# Shaping a nanobody against a RimI-like acetylase

An arginine near the end of a helix is the landmark of this site, with a second arginine one turn away and beta strands alongside. The target is a ribosomal protein S18 acetylase RimI-like enzyme from Microbacteriaceae, and the binder is a 112-residue nanobody. All structures and binding outcomes here are computed, not measured.

Target sequence: MRIRSGDVSQPAEQQLLRDYFGYRAAAFPQAGGYTVTLPDPSQFDGVRGVFLVVDDDSGVPVGCGGIRMLAPDPARDGGAVRAEVKHVWLDPSTRGRGWAGQLLDALEQSARALGATELVLDTHHTLEAAARLYARTGFVPAEAYNDNPNATRWYRKPLDPPPADQHPDVPGRLEG

Starting nanobody: EVQLVESGGGLVQAGGSLRLSCVASGITDPDSTRAWYRQPPGNERDWVATIEGDDPDYADSVKGRFTVSRDNAKNTLYLQMNSLEPEDTATYYCWDFSSWIWGQGTLVTVSS

Backbone model:
């Protein structure tokens, strides 16, 4: 299994996203109730976010996931720099291999590299298998951070704080 | 409205046992998946155990020592904690997945 950078505009990534949206729509409790929001490629451009592809041992794309940096929302974020986990999907043939946890770990590392101090995600209560994964990977149920009509469940995961540092411009920072 | 009320916390010596209870009121789904989380002093809230129907799952740090169970007739979630260690010191919170709310917590202090 290999995790690599993806481009949401490319054919393989588009097929993975169609499989993801098909899965979400089929799992939604009311037919036609799931609202598909196509990813904006600019949200995953390496600066505002990252899209990752999972290849199996034969090099076949079998999964994907993304993170995108959220705009500050002091009423809800408590000063955290949030990255949202989006579009996490793995082909059912990969079940039981721990690959979802490895993908989440890679997404977390990408978010840290972009300066995130906290991950958030939303999901639907009918996606029960995901709840066990989120608990084991350090996500904690949280208050809603968005108004996504497809979501009934929200999670957050605090990330390691950046290294402690003094204000770089403060005179006397090195006072004896 | 919907409320979760934890009880059974207290001070206990290492190696001891406690049983926590969480009584739910106003919940319309007595089969709702429920969980215990804990928040050690000065730390973030950590997952402890979940029960889906009668199917429990545990964090590695408590497996074999803690048992989650439920009595749906009383709308009550239980956490039996055995072989307690000082690292188990925390405020313990009940969580209900159907109503998406926390209880107010019950403090457990484990002394050496």
């Amino acid at each position: 299994m290999r995790i690599r950078s993806g481009d949401v505009s490319q054919p393989a990534e588009q097929q993975l996203l169609r499989d993801y949206f098909g899965y979400r729509a089929a799992a939604f409790p009311q037919a036609g109730g799931y609202t598909v929001t196509l990813p904006d490629p600019s949200q995953f451009d390496g600066v505002r976010g990252v899209f990752l592809v999972v290849d199996d041992d034969s090099g076949v794309p079998v999964g994907c996931g993304g993170i995108r940096m959220l705009a500050p929302d002091p009423a809800r974020d408590g000063g955290a720099v949030r990255a949202e986990v989006k579009h996490v999907w793995l082909d059912p043939s990969t079940r039981g291999r721990g690959w979802a946890g490895q993908l989440l770990d890679a997404l977390e590392q990408s978010a840290r590299a972009l300066g995130a101090t906290e991950l958030v995600l939303d999901t639907h209560h009918t996606l029960e298998a995901a709840a066990r994964l989120y608990a084991r990977t350090g996500f904690v149920p949280a208050e809603a951070y968005n108004d996504n009509p497809n979501a009934t469940r929200w999670y957050r995961k605090p990330l390691d704080p950046p290294p402690a540092d003094q204000h770089p411009d403060v005179p006397g920072r090195l006072e004896g | 409205e919907v409320q979760l009320v934890e009880s059974g916390g207290g001070l206990v010596q290492a190696g001891g046992s406690l049983r926590l209870s969480c009584v739910a009121s106003g919940i319309t789904d007595p089969d709702s998946t429920r969980a215990w989380y804990r928040q050690p002093p000065g730390n973030e809230r950590d997952w402890v155990a979940t029960i889906e129907g009668d199917d429990p799952d545990y964090a590695d740090s408590v497996k074999g020592r803690f048992t989650v169970s439920r009595d749906n007739a009383k709308n009550t979630l239980y956490l039996q904690m055995n072989s307690l260690e000082p690292e188990d010191t925390a405020t313990y919170y009940c969580w209900d997945f159907s109503s998406w709310i926390w209880g107010q917590g019950t403090l457990v202090t484990v002394s050496s």

Numbering is sequential along each chain and follows no antibody scheme. Every residue cited with a number above 112 is the target's, and the rest are the binder's. Each step makes replacements in the parent, the best design so far.

## The CDR loops and the target helix

If T33->D, E52->D and D57->E were the only differences from the starting design, would predicted binding stay the same? No, it would decrease, so the start remains the parent. These replacements add an acid to CDR1 and resize two in CDR2. Neither design docks reliably, so contacts cannot explain the difference.

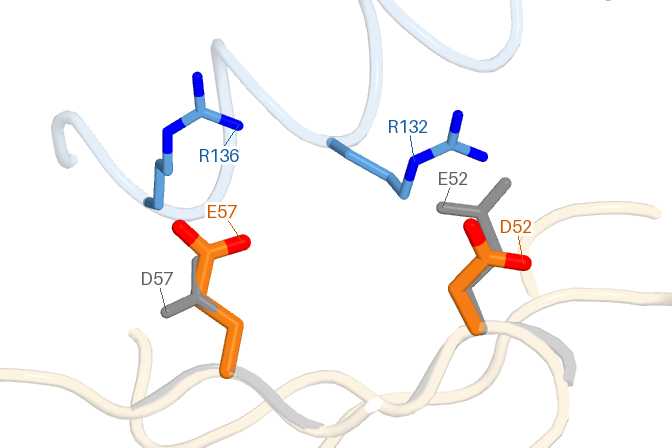
D57->E and E52->D near target R132 and R136, with the old binder laid onto the new pose, old side chains gray, new ones orange and target residues blue. Only one of the repeated predictions is pictured each time, with dashes for its possible hydrogen bonds; the text counts only contacts that most of the models share.

Is the F97->W variant predicted to bind better than the parent, worse, or the same? Far better, and it becomes the parent. A defined pose emerges, with this CDR3 tryptophan resting against target H125, E128, A131, R153 and Y155, and its backbone hydrogen bonding to R153. The indole also donates a hydrogen bond to the H125 backbone, which phenylalanine cannot do. That bond and the broader ring probably help seat the loop.

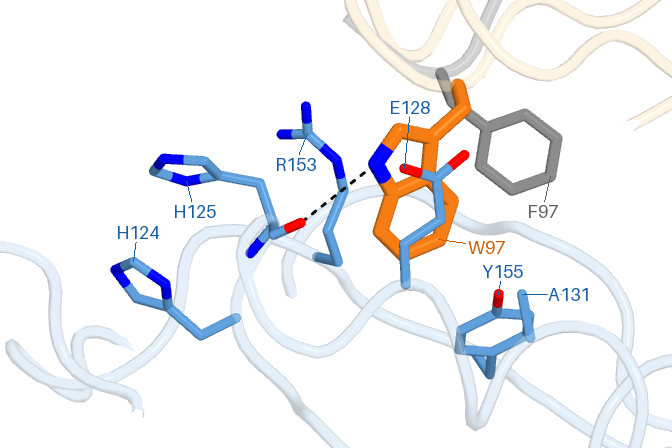
F97->W among target H125, E128, A131, R153 and Y155.

Do T33->D, P56->R and D57->S weaken or strengthen the modelled association? They weaken it greatly and are dropped. In the parent, T33 hydrogen bonds to target E128, P56 grazes R132, and D57 forms a salt bridge with R136. The variant has no dependable pose, possibly because it brings like charges toward E128 and R132.

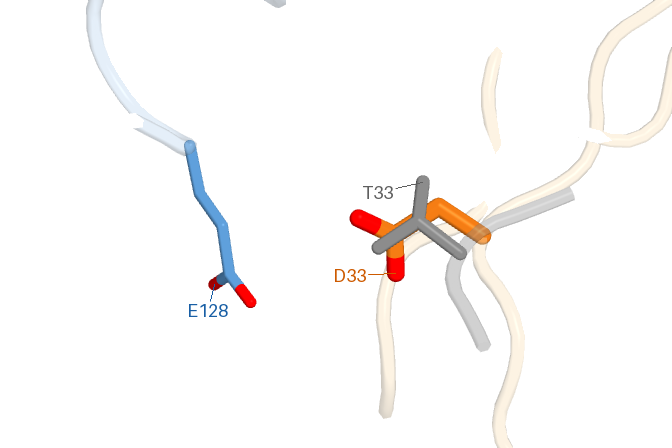
T33->D beside target E128.

What is the predicted outcome of W97->V, S98->Q and S99->R in CDR3? Much improved binding, and all three carry forward. V97 trades the tryptophan's broad contacts for a fit against target A131 and A135. Q98 only brushes E128 and R153, without the backbone bond S98 makes to R153, and position 99 has no steady contact either way.

The binder also shifts. Framework Y37 and W47 gain hydrogen bonds to the backbones of target F139 and A135, respectively, while T33 leaves E128 for R132. The smaller valine may permit this seating, but its contribution is not isolated.

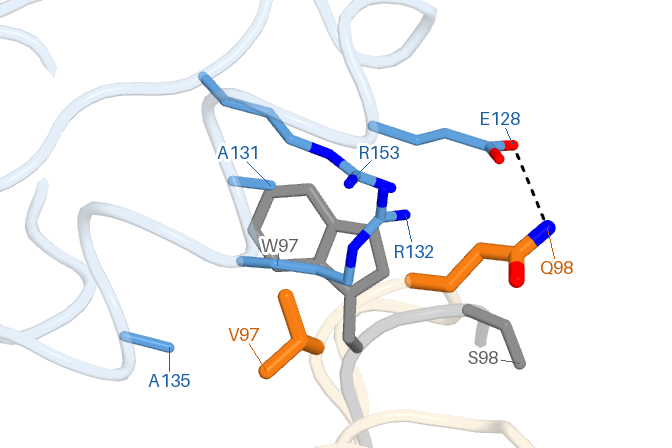
W97->V and S98->Q near target E128, A131, A135 and R153, with the old binder laid onto the new pose.

## CDR2 at the helix and CDR3 at the strands

Are T33->S, T50->Y and D57->E favourable or unfavourable for predicted binding? Strongly unfavourable, so the parent stays. S33 loses touch with target R132, and Y50 lacks the threonine's hydrogen bond to the A135 backbone. E57 pairs with both R132 and R136, but the binder moves and the Y37 and W47 hydrogen bonds disappear. The bulky tyrosine may be forcing it out of place.

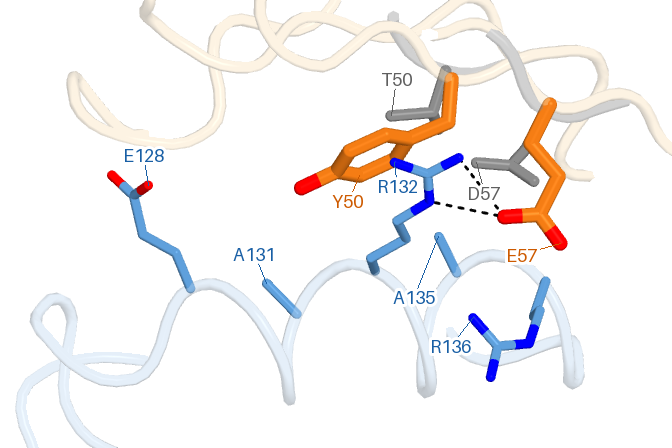
T50->Y and D57->E near target R132, A135 and R136, with the old binder laid onto the new pose.

With only T50->Y, E52->D and D57->E changed, would computed binding hold steady? No, it would fall sharply, and the set is discarded. The parent's T50 sits against target A135 and R136, E52 pairs with R132 and R136, and D57 pairs with R136. The variant keeps every charge yet finds no settled pose, which suggests a problem of shape.

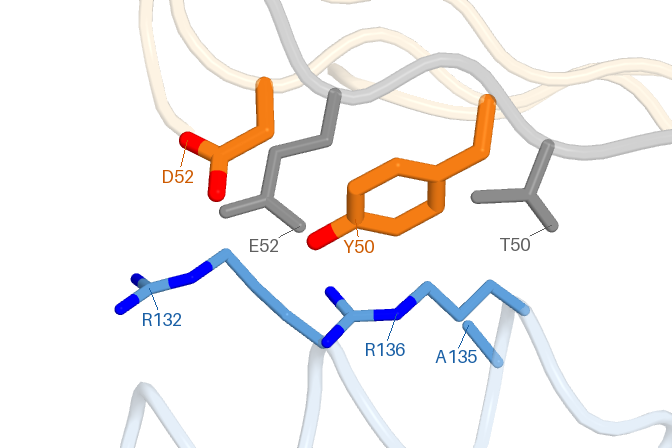
T50->Y and E52->D beside target R132, A135 and R136.

Should a variant with T50->S, P56->R and W100->D be expected to bind better, worse, or the same? Far worse, leaving the parent in place. No convincing complex forms. The parent's W100 covers target P141, R153 and Y155, a surface that a small charged aspartate probably suits poorly. Trimming T50 and putting arginine at 56, near target R136, could also contribute.

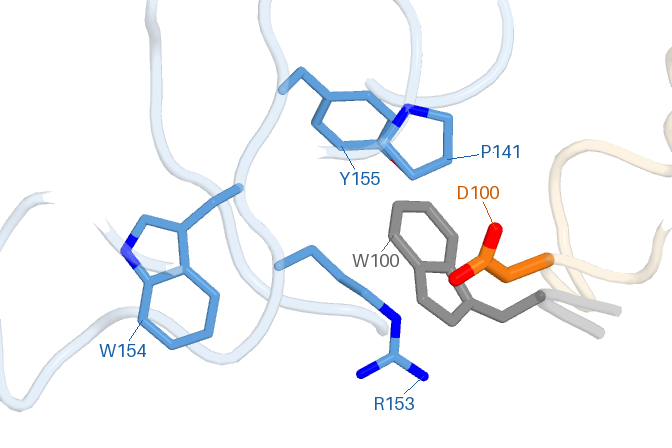
W100->D beside target P141, R153, W154 and Y155.

Does E52->K alone weaken or strengthen the predicted association? It weakens it severely and is not kept. The glutamate forms salt bridges with target R132 and R136, whereas the lysine variant cannot be placed reliably. The likely cause is that attraction to the arginine pair becomes repulsion.

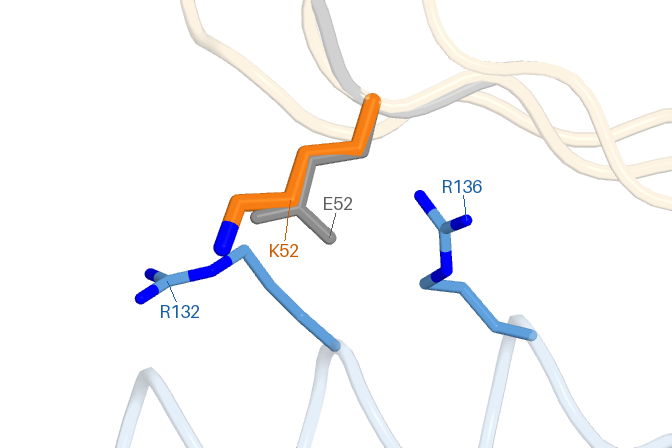
E52->K near target R132 and R136, with the variant laid onto the parent's pose.

How does T50->A affect modelled binding? It impairs it, so threonine stays. Alanine still touches target R136 but loses both the contact with A135 and the hydrogen bond to its backbone. Threonine seems suited to this spot because it offers a hydroxyl to the end of the helix and a methyl for close packing.

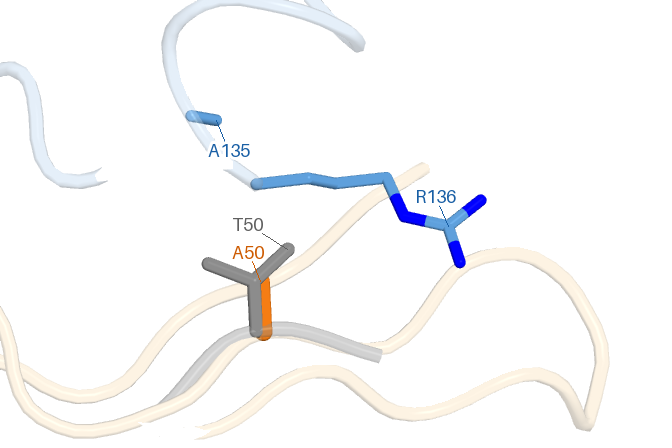
T50->A beside target A135 and R136.

Is W100->Y predicted to be favourable or unfavourable? Highly unfavourable, and tryptophan is retained. W100 lies across target P141, R153 and Y155, but with tyrosine the docking becomes uncertain. An aromatic ring alone is apparently insufficient, and the size or shape of the indole probably matters.

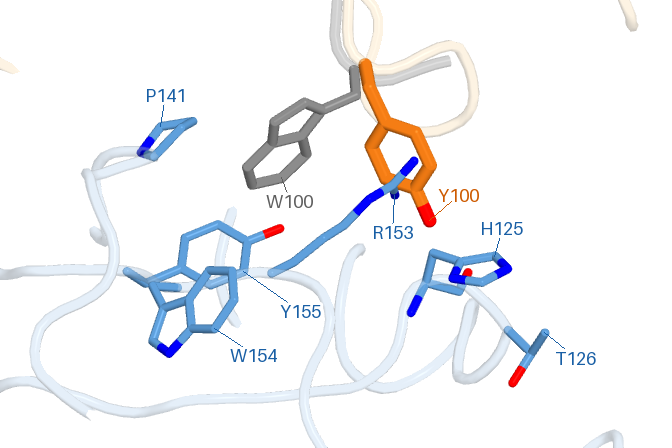
W100->Y near target P141, R153 and Y155, with the variant laid onto the parent's pose.

Would predicted binding be unchanged by T50->L, D55->Y and W100->E? No, it would drop steeply, so none is adopted. The variant has no clear pose. It removes the hydroxyl that bonds to target A135, an acid that pairs with R136, and the indole over P141. Any of these losses could contribute.

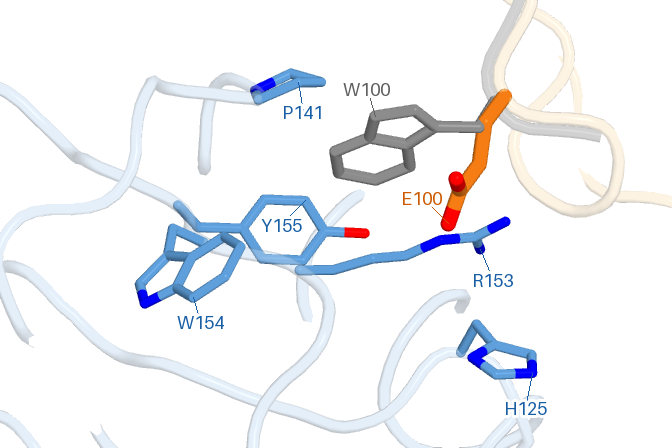
W100->E near target P141, R153 and Y155, with the variant laid onto the parent's pose.

Is computed binding better, worse, or the same with T50->H, D55->G and D57->Q? Much worse, and the parent stands. D55 and D57 both form salt bridges with target R136, and both become neutral here, while a ring replaces the compact T50 beside A135. Without a trustworthy pose, lost charge cannot be distinguished from crowding.

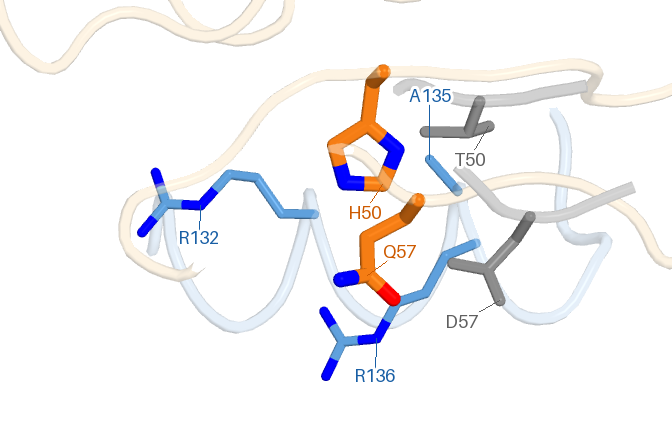
T50->H and D57->Q beside target R132, A135 and R136.

## The loops around target A131, R132 and R136

Do T33->V, D55->P and V97->Y weaken or strengthen the expected association? They weaken it greatly and are set aside. In the parent, T33 meets target R132, V97 meets A131 and A135, and D55 engages R136 through both side chain and backbone. The variant docks ambiguously. Proline may distort CDR2, or tyrosine may be too large for this seating.

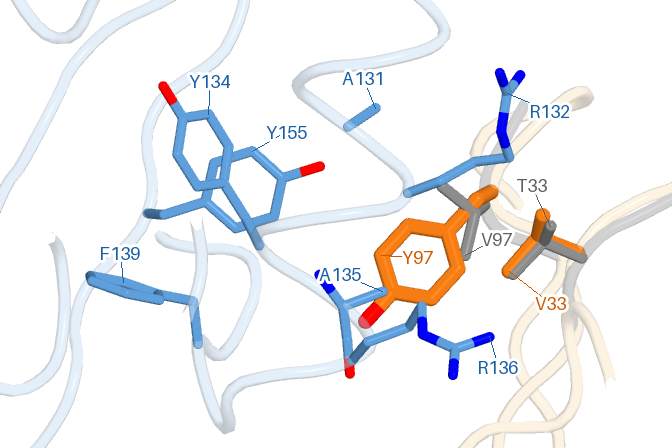
V97->Y and T33->V near target A131, R132 and A135, with the variant laid onto the parent's pose.

What happens to predicted binding with T33->A, E52->D and D57->S? It improves, making this variant the parent. D52 keeps the salt bridges to target R132 and R136, and A33 only skims R132. S57 still rests on R136 but forms no salt bridge, and D55 lets go of R136 too. These mostly lost contacts do not explain the gain, though they suggest that the acid at 52 can serve the arginine pair without help.

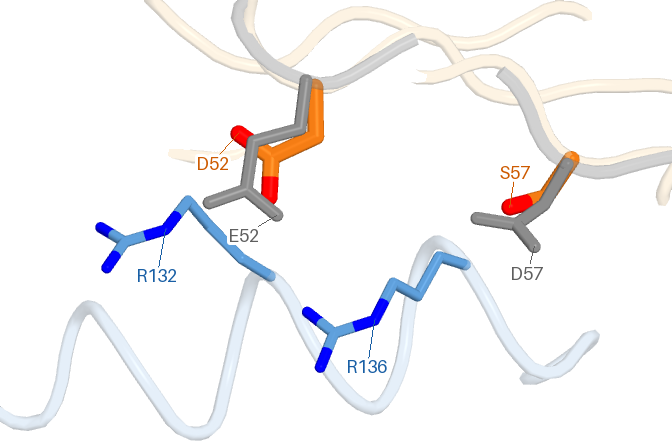
E52->D and D57->S beside target R132 and R136.

Are S57->R, V97->T and Q98->K favourable or unfavourable for modelled binding? Unfavourable, so they are left behind. K98 gains a salt bridge to target E128 and keeps the backbone bond to R153 that Q98 makes in this parent. T97 adds its own backbone bond to R153 but loses A135, while R57, like the serine, lies against R136. Like charges and poorer nonpolar contact may outweigh the new bonds.

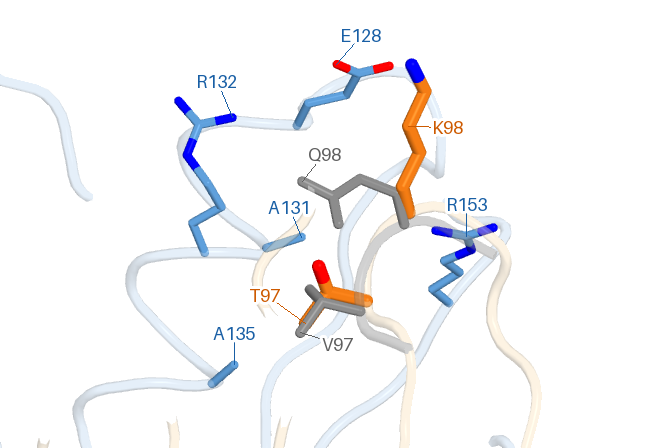
V97->T and Q98->K near target E128, A131, A135 and R153.

## Across the helix and strand surfaces

If T50->Q, R99->M and W100->Y were the only changes, would predicted binding match the parent's? No, it would be far weaker, and the parent is kept. No reliable pose remains. R99 hardly reaches target R153, so the likelier causes are losing T50 at the helix and W100 at the strands, especially as W100->Y is damaging by itself in the previous parent.

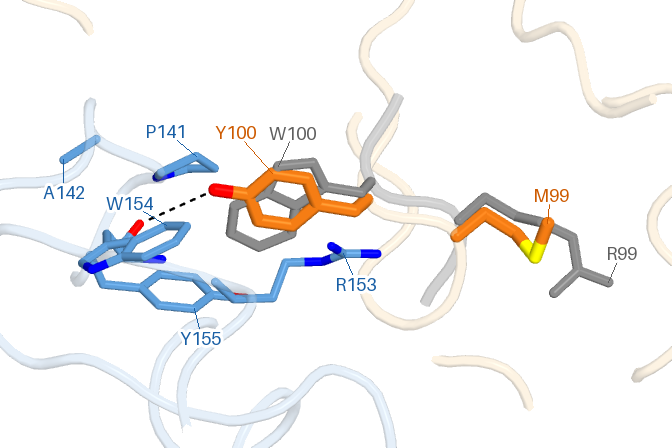
W100->Y and R99->M near target P141, R153 and Y155.

Is a variant with T50->S, D52->E and R99->T expected to bind better, worse, or the same? Worse, so it is not carried forward. E52 preserves the salt bridges, and position 99 stays at the fringe of target R153. S50 keeps the hydrogen bond to A135 but loses the packing against A135 and R136, and V97 also parts from A135. Threonine's methyl may matter, although the longer acid could share responsibility.

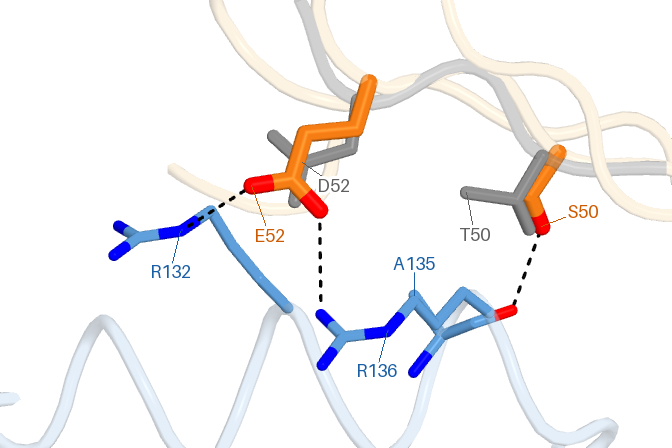
D52->E and T50->S beside target R132, A135 and R136.

Do A33->D, S57->E and V97->F weaken or strengthen the computed association? They weaken it greatly, and the parent is unchanged. D33 and E57 gain salt bridges to target R132 and R136, respectively, and F97 touches the same alanines as valine. However, the binder shifts: Y37 loses its bond to F139, E44 no longer rests against R156, and R45 loses its backbone bond to R156. The added charge pairs apparently cannot offset the disturbed framework.

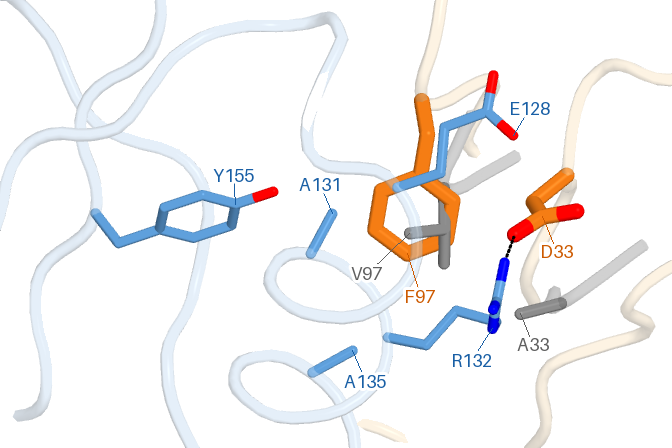
V97->F and A33->D near target A131, R132 and A135.

## The whole interface

The best design overall carries T33->A, E52->D, D57->S, F97->V, S98->Q and S99->R. It is predicted to bind far better than the start, with a confidently modelled interface.

Final nanobody: EVQLVESGGGLVQAGGSLRLSCVASGITDPDSARAWYRQPPGNERDWVATIDGDDPSYADSVKGRFTVSRDNAKNTLYLQMNSLEPEDTATYYCWDVQRWIWGQGTLVTVSS

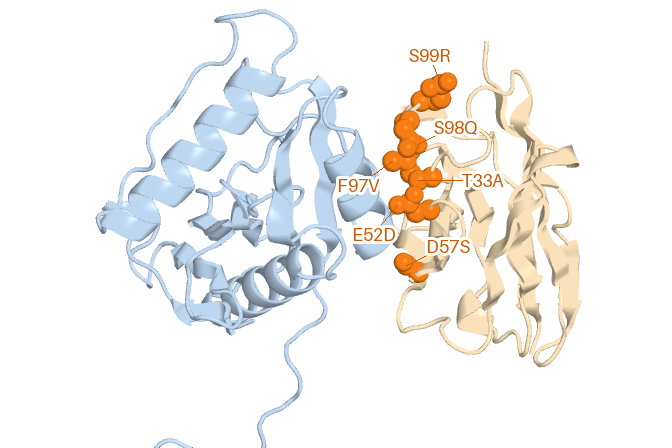
The final complex, with the target pale blue, the binder pale orange and side chains that differ from the start as orange spheres.

At the target helix, the predictions favor an acid at binder position 52 facing R132 and R136, and threonine at 50 to bond with and fit against A135. Compact, nonpolar V97 suits A131 and A135 in this pose, while small neutral residues serve at 33 and 57, though those three choices arise only in combinations.

At the strands, they favor tryptophan at 100 over target P141, R153 and Y155, with binder Y37, W95 and W102 also gathered around P141. In the framework, Y37 and W47 hydrogen bond to the target backbone, and E44 and R45 engage R156. Of these residues, only W100 is tested by replacement.

The predictions argue against a positive charge at 52, a smaller side chain at 100, and either trimming or enlarging T50. They also caution against returning a bulky ring to 97 in this pose, and against adding salt bridges at the expense of the framework's hydrogen bonds.